Biochemist: What are we starting from, and how does it sit?

The target is the UPF0235 protein SYN_00105 from Syntrophus: MFVIPIQERKNGVSFCVHVLPRSAKCALAGAQEGALRIKLTAPPVDGKANDECLEFLAGILGVKKGQMDIISGHTSRRKIVQIMNVPREPLENRLSTLLQDKLSGKDGRKDTASGRKA

The starting nanobody, numbered sequentially along its chain: QVQLVETGGGLVQPGGSLRLSCTASGFIFRYAAMTWYRQAPGKQRELVAVIEAVLDTINYTDSVRGRFTISRDNTKNMVYLQMNSLKPEDTAVYYCNVVLNSSWGQGTQVTVSS

In silico complex, binder last:
């Protein structure tokens, strides 16, 4: 079941983002109320949060920042982001991966050096 | 422009090792999920490994688990694939990529044969 609605546009897709500014680091914060929640470090002044929002999203989605724009909510924490030249299904699959619980595979990075794993 | 340059391929005997390298540019590397794919002659390109940045996770396809290791160096914008205990079925052209990118580099040929 997909938790973030993706709308098809003429030459791309759009979806809703909820920005949590003034955080300690940029990070995903899950999904709620049809929006992808992201933590940003930028203050909400002079469009800095908007620039950081697009930069972070471009990175985690693997697209060029120039493919992306905020088409609604420039002064709001809830924004509509458009990505040009990306089909709906690959984006849905990527977002589903990003929103799943941390991958529990045996290949994951370990951050604990406990003797219990012997 | 996303640019991907794969190196490090070659001819090795079964049981041998190779280390592939990928230099990546044209996107924000530090947040990107980087992948290795491979394509054997007459086959479709298949995912081999993924190293996430934001999720802090790594995943492998079952046929390479325990033999291949993906890693990255964010200061050099590089991703690596260490391939150990190579088998003839690992013979393929290997490609790195960033998720959602539809363009491919030239790849690097890995041939495992006696």
């Amino acid at each position: 079941m997909f938790v973030i609605p993706i709308q098809e546009r003429k030459n791309g897709v759009s979806f809703c983002v909820h920005v949590l500014p003034r955080s300690a680091k940029c990070a995903l914060a899950g999904a709620q109320e049809g929006a992808l929640r992201i933590k940003l470090t930028a203050p909400p002044v002079d469009g800095k949060a908007n620039d950081e929002c697009l930069e972070f999203l471009a990175g985690i989605l693997g697209v060029k920042k120039g493919q992306m724009d905020i088409i609604s909510g420039h002064t709001s924490r809830r924004k509509i982001v458009q990505i040009m030249n990306v089909p709906r299904e690959p984006l849905e699959n990527r977002l589903s991966t990003l929103l799943q619980d941390k991958l529990s595979g045996k290949d994951g990075r370990k951050d604990t050096a406990s003797g219990r794993k012997a | 422009q996303v640019q991907l340059v794969e190196t490090g391929g070659g001819l090795v005997q079964p049981g041998g090792s190779l280390r592939l390298s990928c230099t990546a540019s044209g996107f924000i590397f530090r947040y990107a999920a980087m992948t290795w794919y491979r394509q054997a002659p007459g086959k479709q390109r298949e995912l081999v490994a993924v190293i996430e940045a934001v999720l802090d996770t790594i995943n492998y396809t079952d046929s390479v688990r325990g033999r291949f290791t993906i890693s990255r160096d964010n200061t050099k914008n590089m991703v690596y694939l260490q391939m150990n205990s190579l088998k003839p079925e690992d013979t393929a052209v290997y490609y790195c990529n960033v998720v959602l990118n539809s363009s491919w580099g030239q790849g690097t040929q890995v041939t495992v044969s006696s």

Structural biologist: It has no reliable placement on the target. Every structure and binding effect we discuss is computed, not measured. Each step edits the parent, the best nanobody so far.

Biochemist: What do p.Ile51Leu and p.Ile58Gly, in CDR2, do to binding?

Structural biologist: They weaken predicted binding. Neither version docks convincingly, so contacts can't say why.

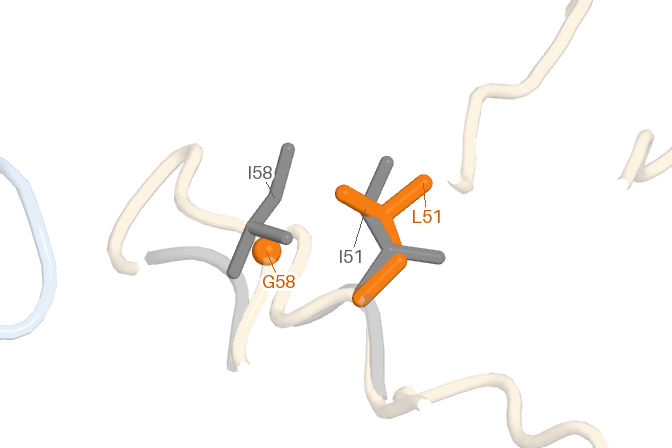
The p.Ile51Leu and p.Ile58Gly sites, old binder overlaid on the new pose, with old side chains gray, new ones orange and target residues, blue elsewhere, too distant to draw. Here and below, any dashes link polar atoms that lie close in one sampled model; the text goes by what most predictions agree on, which may be fewer bonds.

Biochemist: Should p.Val54Leu with p.Asp56Gly go into affinity maturation?

Structural biologist: No; they seem to undermine predicted binding. CDR2 gains hydrophobic bulk and loses a charge, still without a dependable pose.

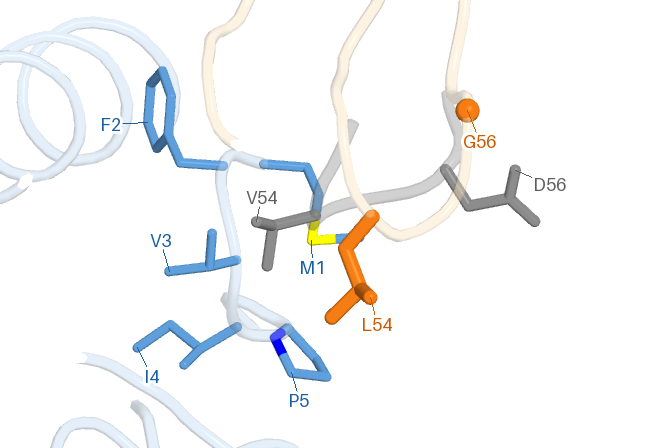
Edits p.Val54Leu and p.Asp56Gly near target Met1 to Pro5, old binder overlaid on the new pose.

Biochemist: Is p.Leu55Tyr with p.Asp56Ser likely to hurt?

Structural biologist: Yes, the model expects so. This aromatic and small polar pairing leaves the placement unresolved, so the starting design stays.

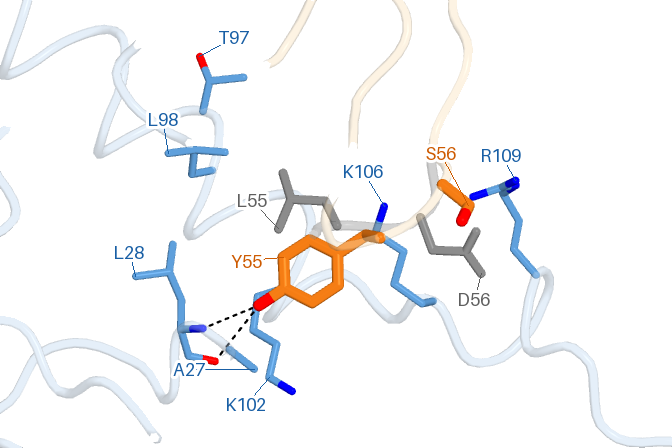
Edits p.Leu55Tyr and p.Asp56Ser near target Leu28, Leu98, Lys102 and Arg109.

Biochemist: Would p.Val98Leu, in CDR3, bind any differently from the parent?

Structural biologist: Yes, far more strongly in the prediction, and it becomes the parent. A credible pose appears, with the leucine against target Gly62. That loop glycine leaves backbone exposed, which leucine presumably reaches better than the shorter valine.

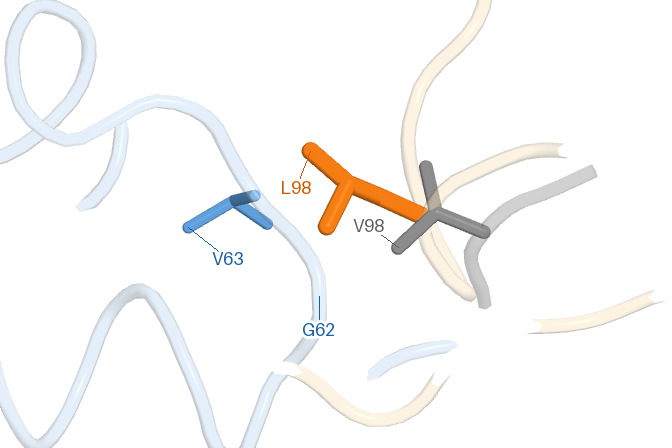
Edit p.Val98Leu beside target Gly62 and Val63.

Biochemist: How does p.Asp56Arg stack up against the parent?

Structural biologist: Roughly level in predicted binding, so the parent stays. The aspartate forms a salt bridge with target Arg109; the arginine finds no lasting partner, and binder Ala53 and Ile58 lose contact with target Lys110. Those contacts look dispensable here.

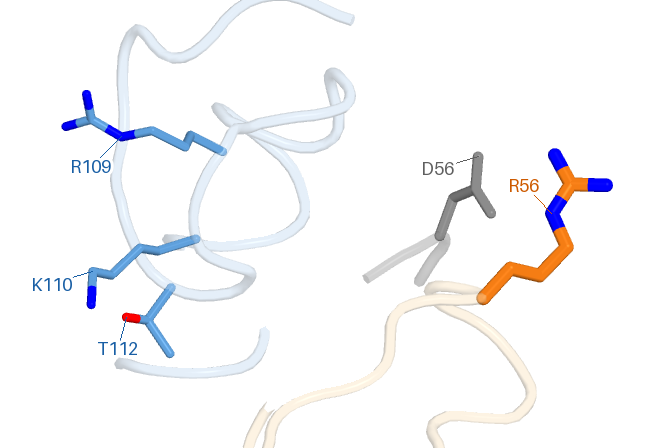
Edit p.Asp56Arg near target Arg109, Lys110 and Thr112.

Biochemist: What does p.Leu98His do to binding?

Structural biologist: It sharply weakens predicted binding. The contact with target Gly62 goes, along with any trustworthy pose. A flat, polar ring is probably a poor substitute for leucine's aliphatic tip.

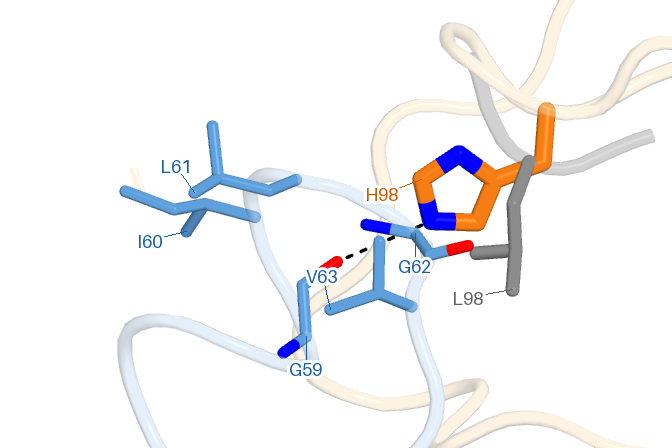
Edit p.Leu98His beside target Gly59 to Val63.

Biochemist: Should p.Leu100Met go into maturation?

Structural biologist: No; it seems to undermine modelled binding badly. This CDR3 leucine nestles among target Val63, Pro90, Leu91 and Arg94, while its backbone hydrogen-bonds to target Gly62. With methionine the docking becomes uncertain, suggesting that branched shape matters beyond hydrophobicity.

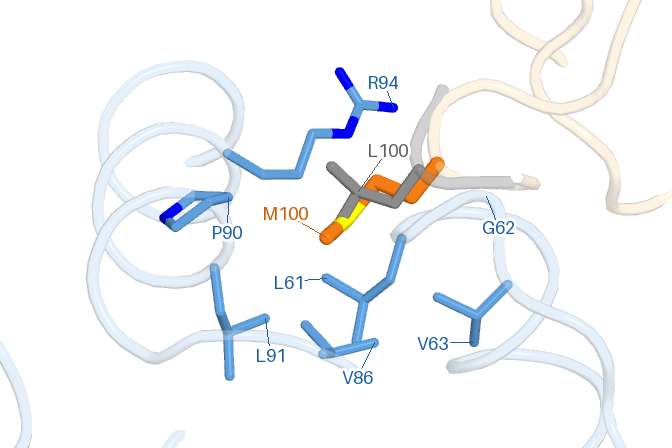
Edit p.Leu100Met among target Gly62, Val63, Pro90, Leu91 and Arg94.

Biochemist: Is p.Leu98Val with p.Asn101Gly likely to hurt?

Structural biologist: Yes, the predicted loss is large. Binder Leu98 rests on target Gly62 and binder Asn101 bonds to its backbone; the variant has no settled pose. Restoring the starting valine could explain that, so the glycine's effect is unknown.

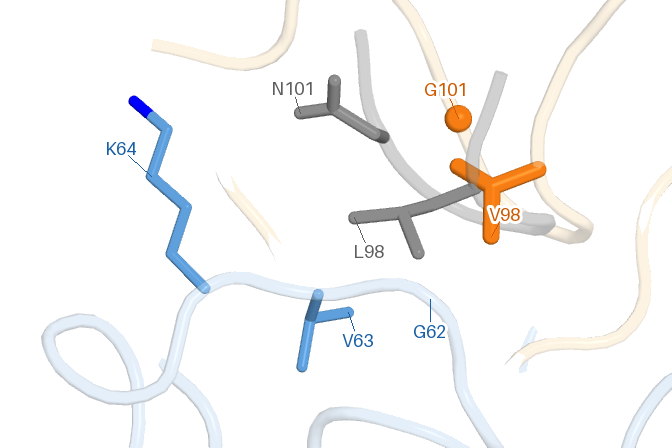
Edits p.Leu98Val and p.Asn101Gly beside target Gly62, Val63 and Lys64.

Biochemist: Would p.Ser103Val bind any differently?

Structural biologist: Essentially no differently, by prediction, and we keep the parent. The CDR3 serine hydrogen-bonds to target Lys64, which valine only grazes. The salt bridge from binder Asp56 and packing by binder Tyr60 also go, apparently at little cost.

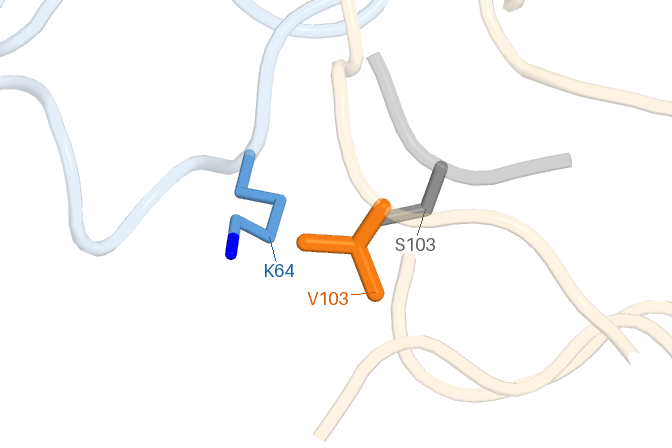
Edit p.Ser103Val beside target Lys64.

Biochemist: How does p.Ile58Thr stack up?

Structural biologist: Behind the parent in predicted binding. Isoleucine lies against target Arg109 and Lys110, plausibly along their hydrocarbon stems; the smaller, polar threonine holds neither. The nanobody shifts, and binder Ala53, Leu55 and Asp56 lose contacts too.

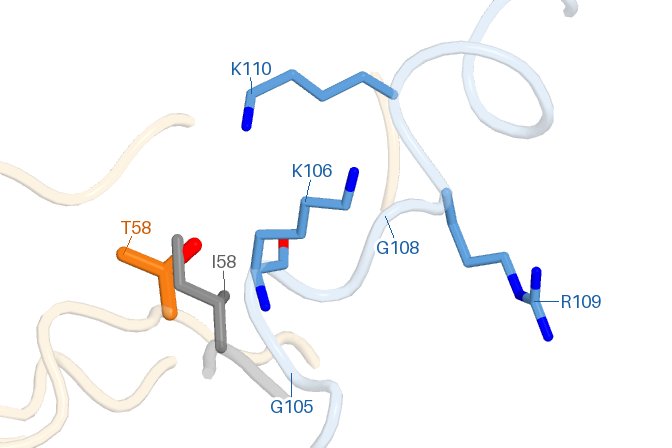
Edit p.Ile58Thr near target Lys106, Arg109 and Lys110.

Biochemist: What do p.Glu52Ser and p.Leu55Ile do to binding?

Structural biologist: They greatly weaken predicted binding, leaving no clear pose. In the parent's CDR2, Glu52 forms a salt bridge with target Arg94 and Leu55 leans on target Leu98, both on a helix. Losing the charge or moving the branch point could be responsible.

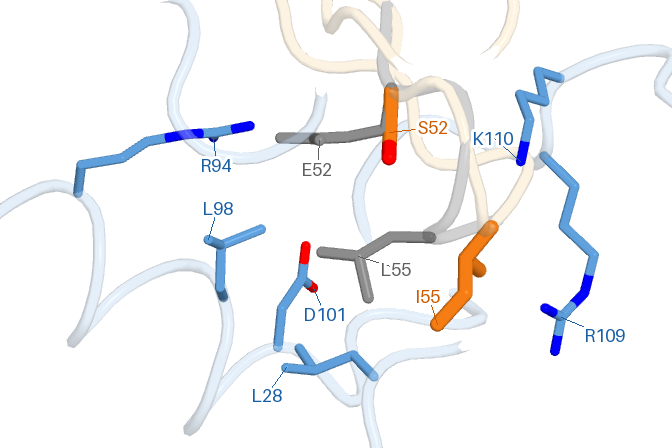
Edits p.Glu52Ser and p.Leu55Ile near target Arg94, Leu98 and Asp101, variant overlaid on the parent's pose.

Biochemist: Should p.Ala32Thr with p.Asn59Arg go into maturation?

Structural biologist: Yes; they seem to boost predicted binding greatly, and both are carried forward. In CDR1, threonine packs against target Gly59, which alanine merely brushes. In CDR2, arginine replaces asparagine's glancing contacts with a salt bridge to target Asp101. The pose moves, giving up contacts with target Arg109 and Lys110. Both new contacts make chemical sense, but neither edit can claim the gain alone.

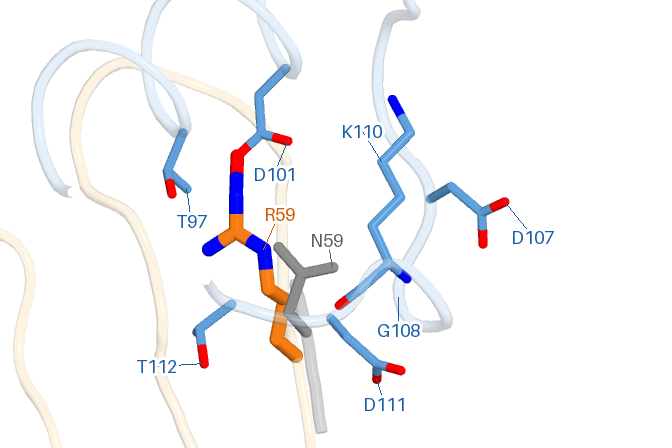
Edit p.Asn59Arg near target Thr97, Asp101 and Asp107.

Biochemist: Is p.Val99Ser likely to hurt?

Structural biologist: Yes, severely, according to the model. This CDR3 valine packs against target Arg94; serine keeps that contact and adds a hydrogen bond. Yet the nanobody shifts, and although binder Tyr31 and Leu55 gain contacts, binder Leu100 loses its hold on that arginine. Valine may be what keeps the loop seated.

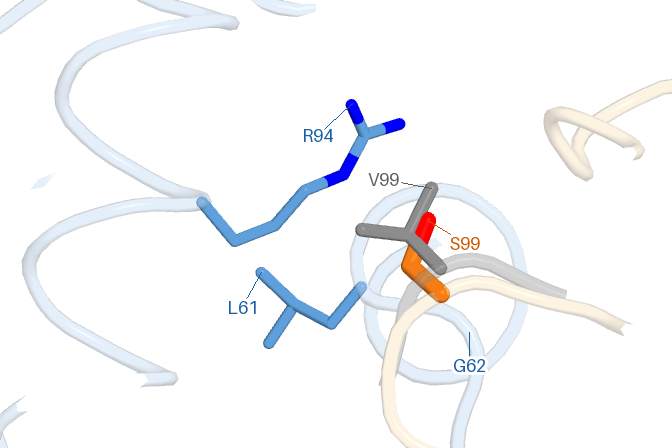
Edit p.Val99Ser beside target Leu61, Gly62 and Arg94.

Biochemist: Would p.Glu52Asp with p.Leu100Tyr bind any differently?

Structural biologist: Yes, far more weakly in the prediction, with no convincing pose. The shorter acid may struggle to replace glutamate at target Arg94, or tyrosine may overfill leucine's niche by target Val63 and Leu91. This step can't separate them.

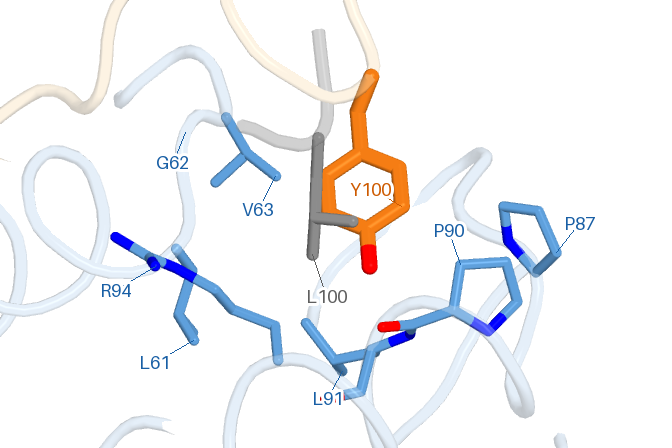
Edit p.Leu100Tyr among target Val63, Pro90, Leu91 and Arg94.

Biochemist: How does p.Ala33Phe stack up?

Structural biologist: Far behind in predicted binding. This CDR1 alanine lightly touches target Gly59 and Arg94, and with phenylalanine the placement becomes unreliable. There is probably no room for a ring.

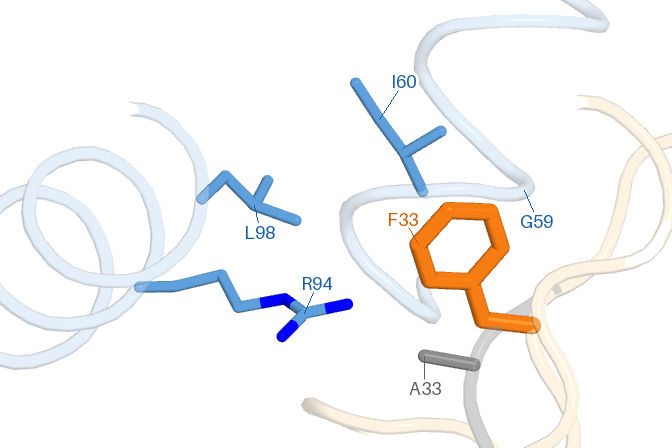
Edit p.Ala33Phe near target Gly59, Ile60, Arg94 and Leu98.

Biochemist: What do p.Glu52Phe and p.Thr57Pro do to binding?

Structural biologist: They weaken predicted binding drastically, and no dependable pose remains. Phenylalanine can't form the salt bridge to target Arg94, while proline replaces a threonine resting on target Asp101 and may distort CDR2. Either could be at fault.

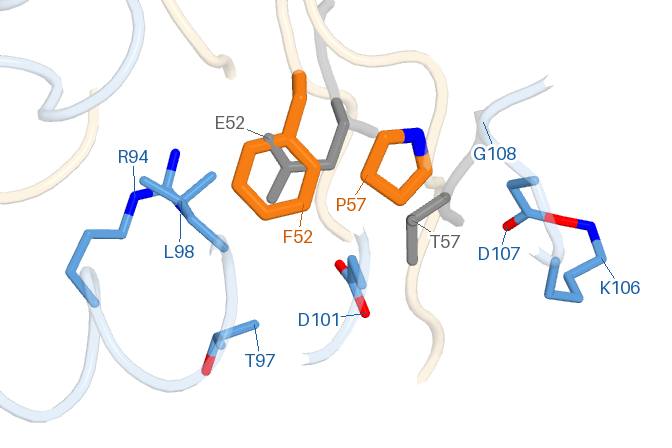
Edits p.Glu52Phe and p.Thr57Pro near target Arg94, Leu98 and Asp101.

Biochemist: Should p.Phe27Leu go into maturation?

Structural biologist: Yes; it seems to boost predicted binding, and joins the parent. Neither residue at this CDR1 position touches the target consistently, so the effect is presumably indirect. Binder Leu98 gains packing against target Val63, while binder Ser103 loses its hydrogen bond to target Lys64.

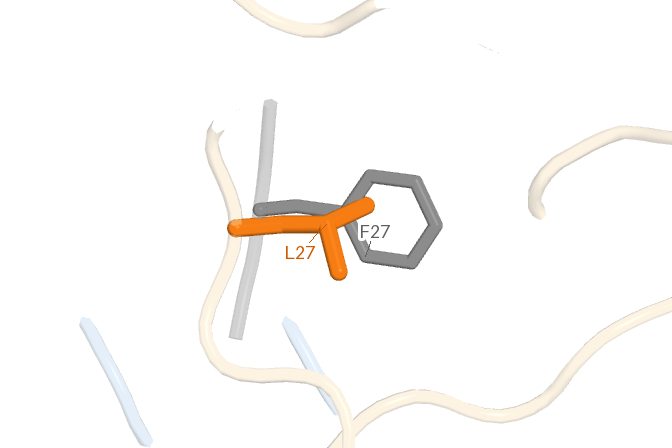
Edit p.Phe27Leu, with no target residue near enough to draw.

Biochemist: Is p.Glu52Asp on its own likely to hurt?

Structural biologist: Yes, the computed loss is large. Aspartate keeps the salt bridge to target Arg94 and even escapes glutamate's closeness to the like-charged target Asp101. But the pose shifts: binder Leu100 gains target Leu61, while binder Tyr31 loses its backbone bond to target Ile60 and binder Thr57 lets go of target Asp101. The shorter side chain seemingly keeps the bridge by pulling the interface out of register.

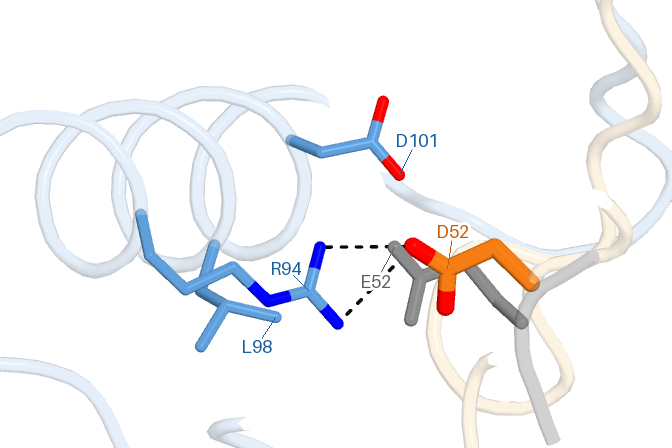
Edit p.Glu52Asp near target Arg94, Leu98 and Asp101.

Biochemist: Which design comes out best overall?

Structural biologist: The one carrying p.Phe27Leu, p.Ala32Thr, p.Asn59Arg and p.Val98Leu. It has a confidently modelled interface and far better predicted binding than the start.

Its sequence: QVQLVETGGGLVQPGGSLRLSCTASGLIFRYTAMTWYRQAPGKQRELVAVIEAVLDTIRYTDSVRGRFTISRDNTKNMVYLQMNSLKPEDTAVYYCNLVLNSSWGQGTQVTVSS

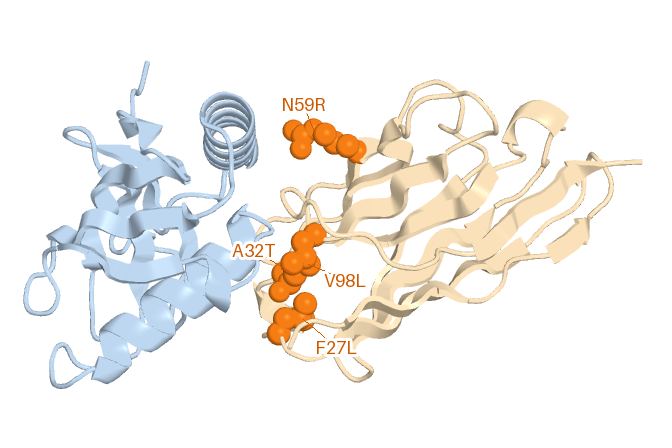
The whole final complex, target pale blue and binder pale orange, with side chains that differ from the start as orange spheres.

Biochemist: So what does this target want from a binder?

Structural biologist: The predictions favor a CDR3 laid along the target's Gly62 loop, with binder Val99, Leu100 and Asn101 making backbone hydrogen bonds to that glycine. Branched aliphatic side chains suit this stretch: binder Leu98 over target Gly62 and Val63, binder Val99 against target Arg94, and binder Leu100 among target Val63, Pro90, Leu91 and Arg94.

On the helix carrying target Arg94 and Asp101, they favor complementary charges with enough reach: glutamate at binder position 52 and, though never isolated, arginine at 59, with binder Thr57 also bonding to the aspartate. Binder Tyr31 and Val54 cover target Phe56, and binder position 33 seems best kept small.

They argue against polar replacements at binder positions 98 and 99, methionine at 100, bulk at 33 and a shortened acid at 52. Peripheral polar contacts from binder Asp56 and Ser103 appear expendable, and a new hydrogen bond seems a poor trade if it unseats the central packing.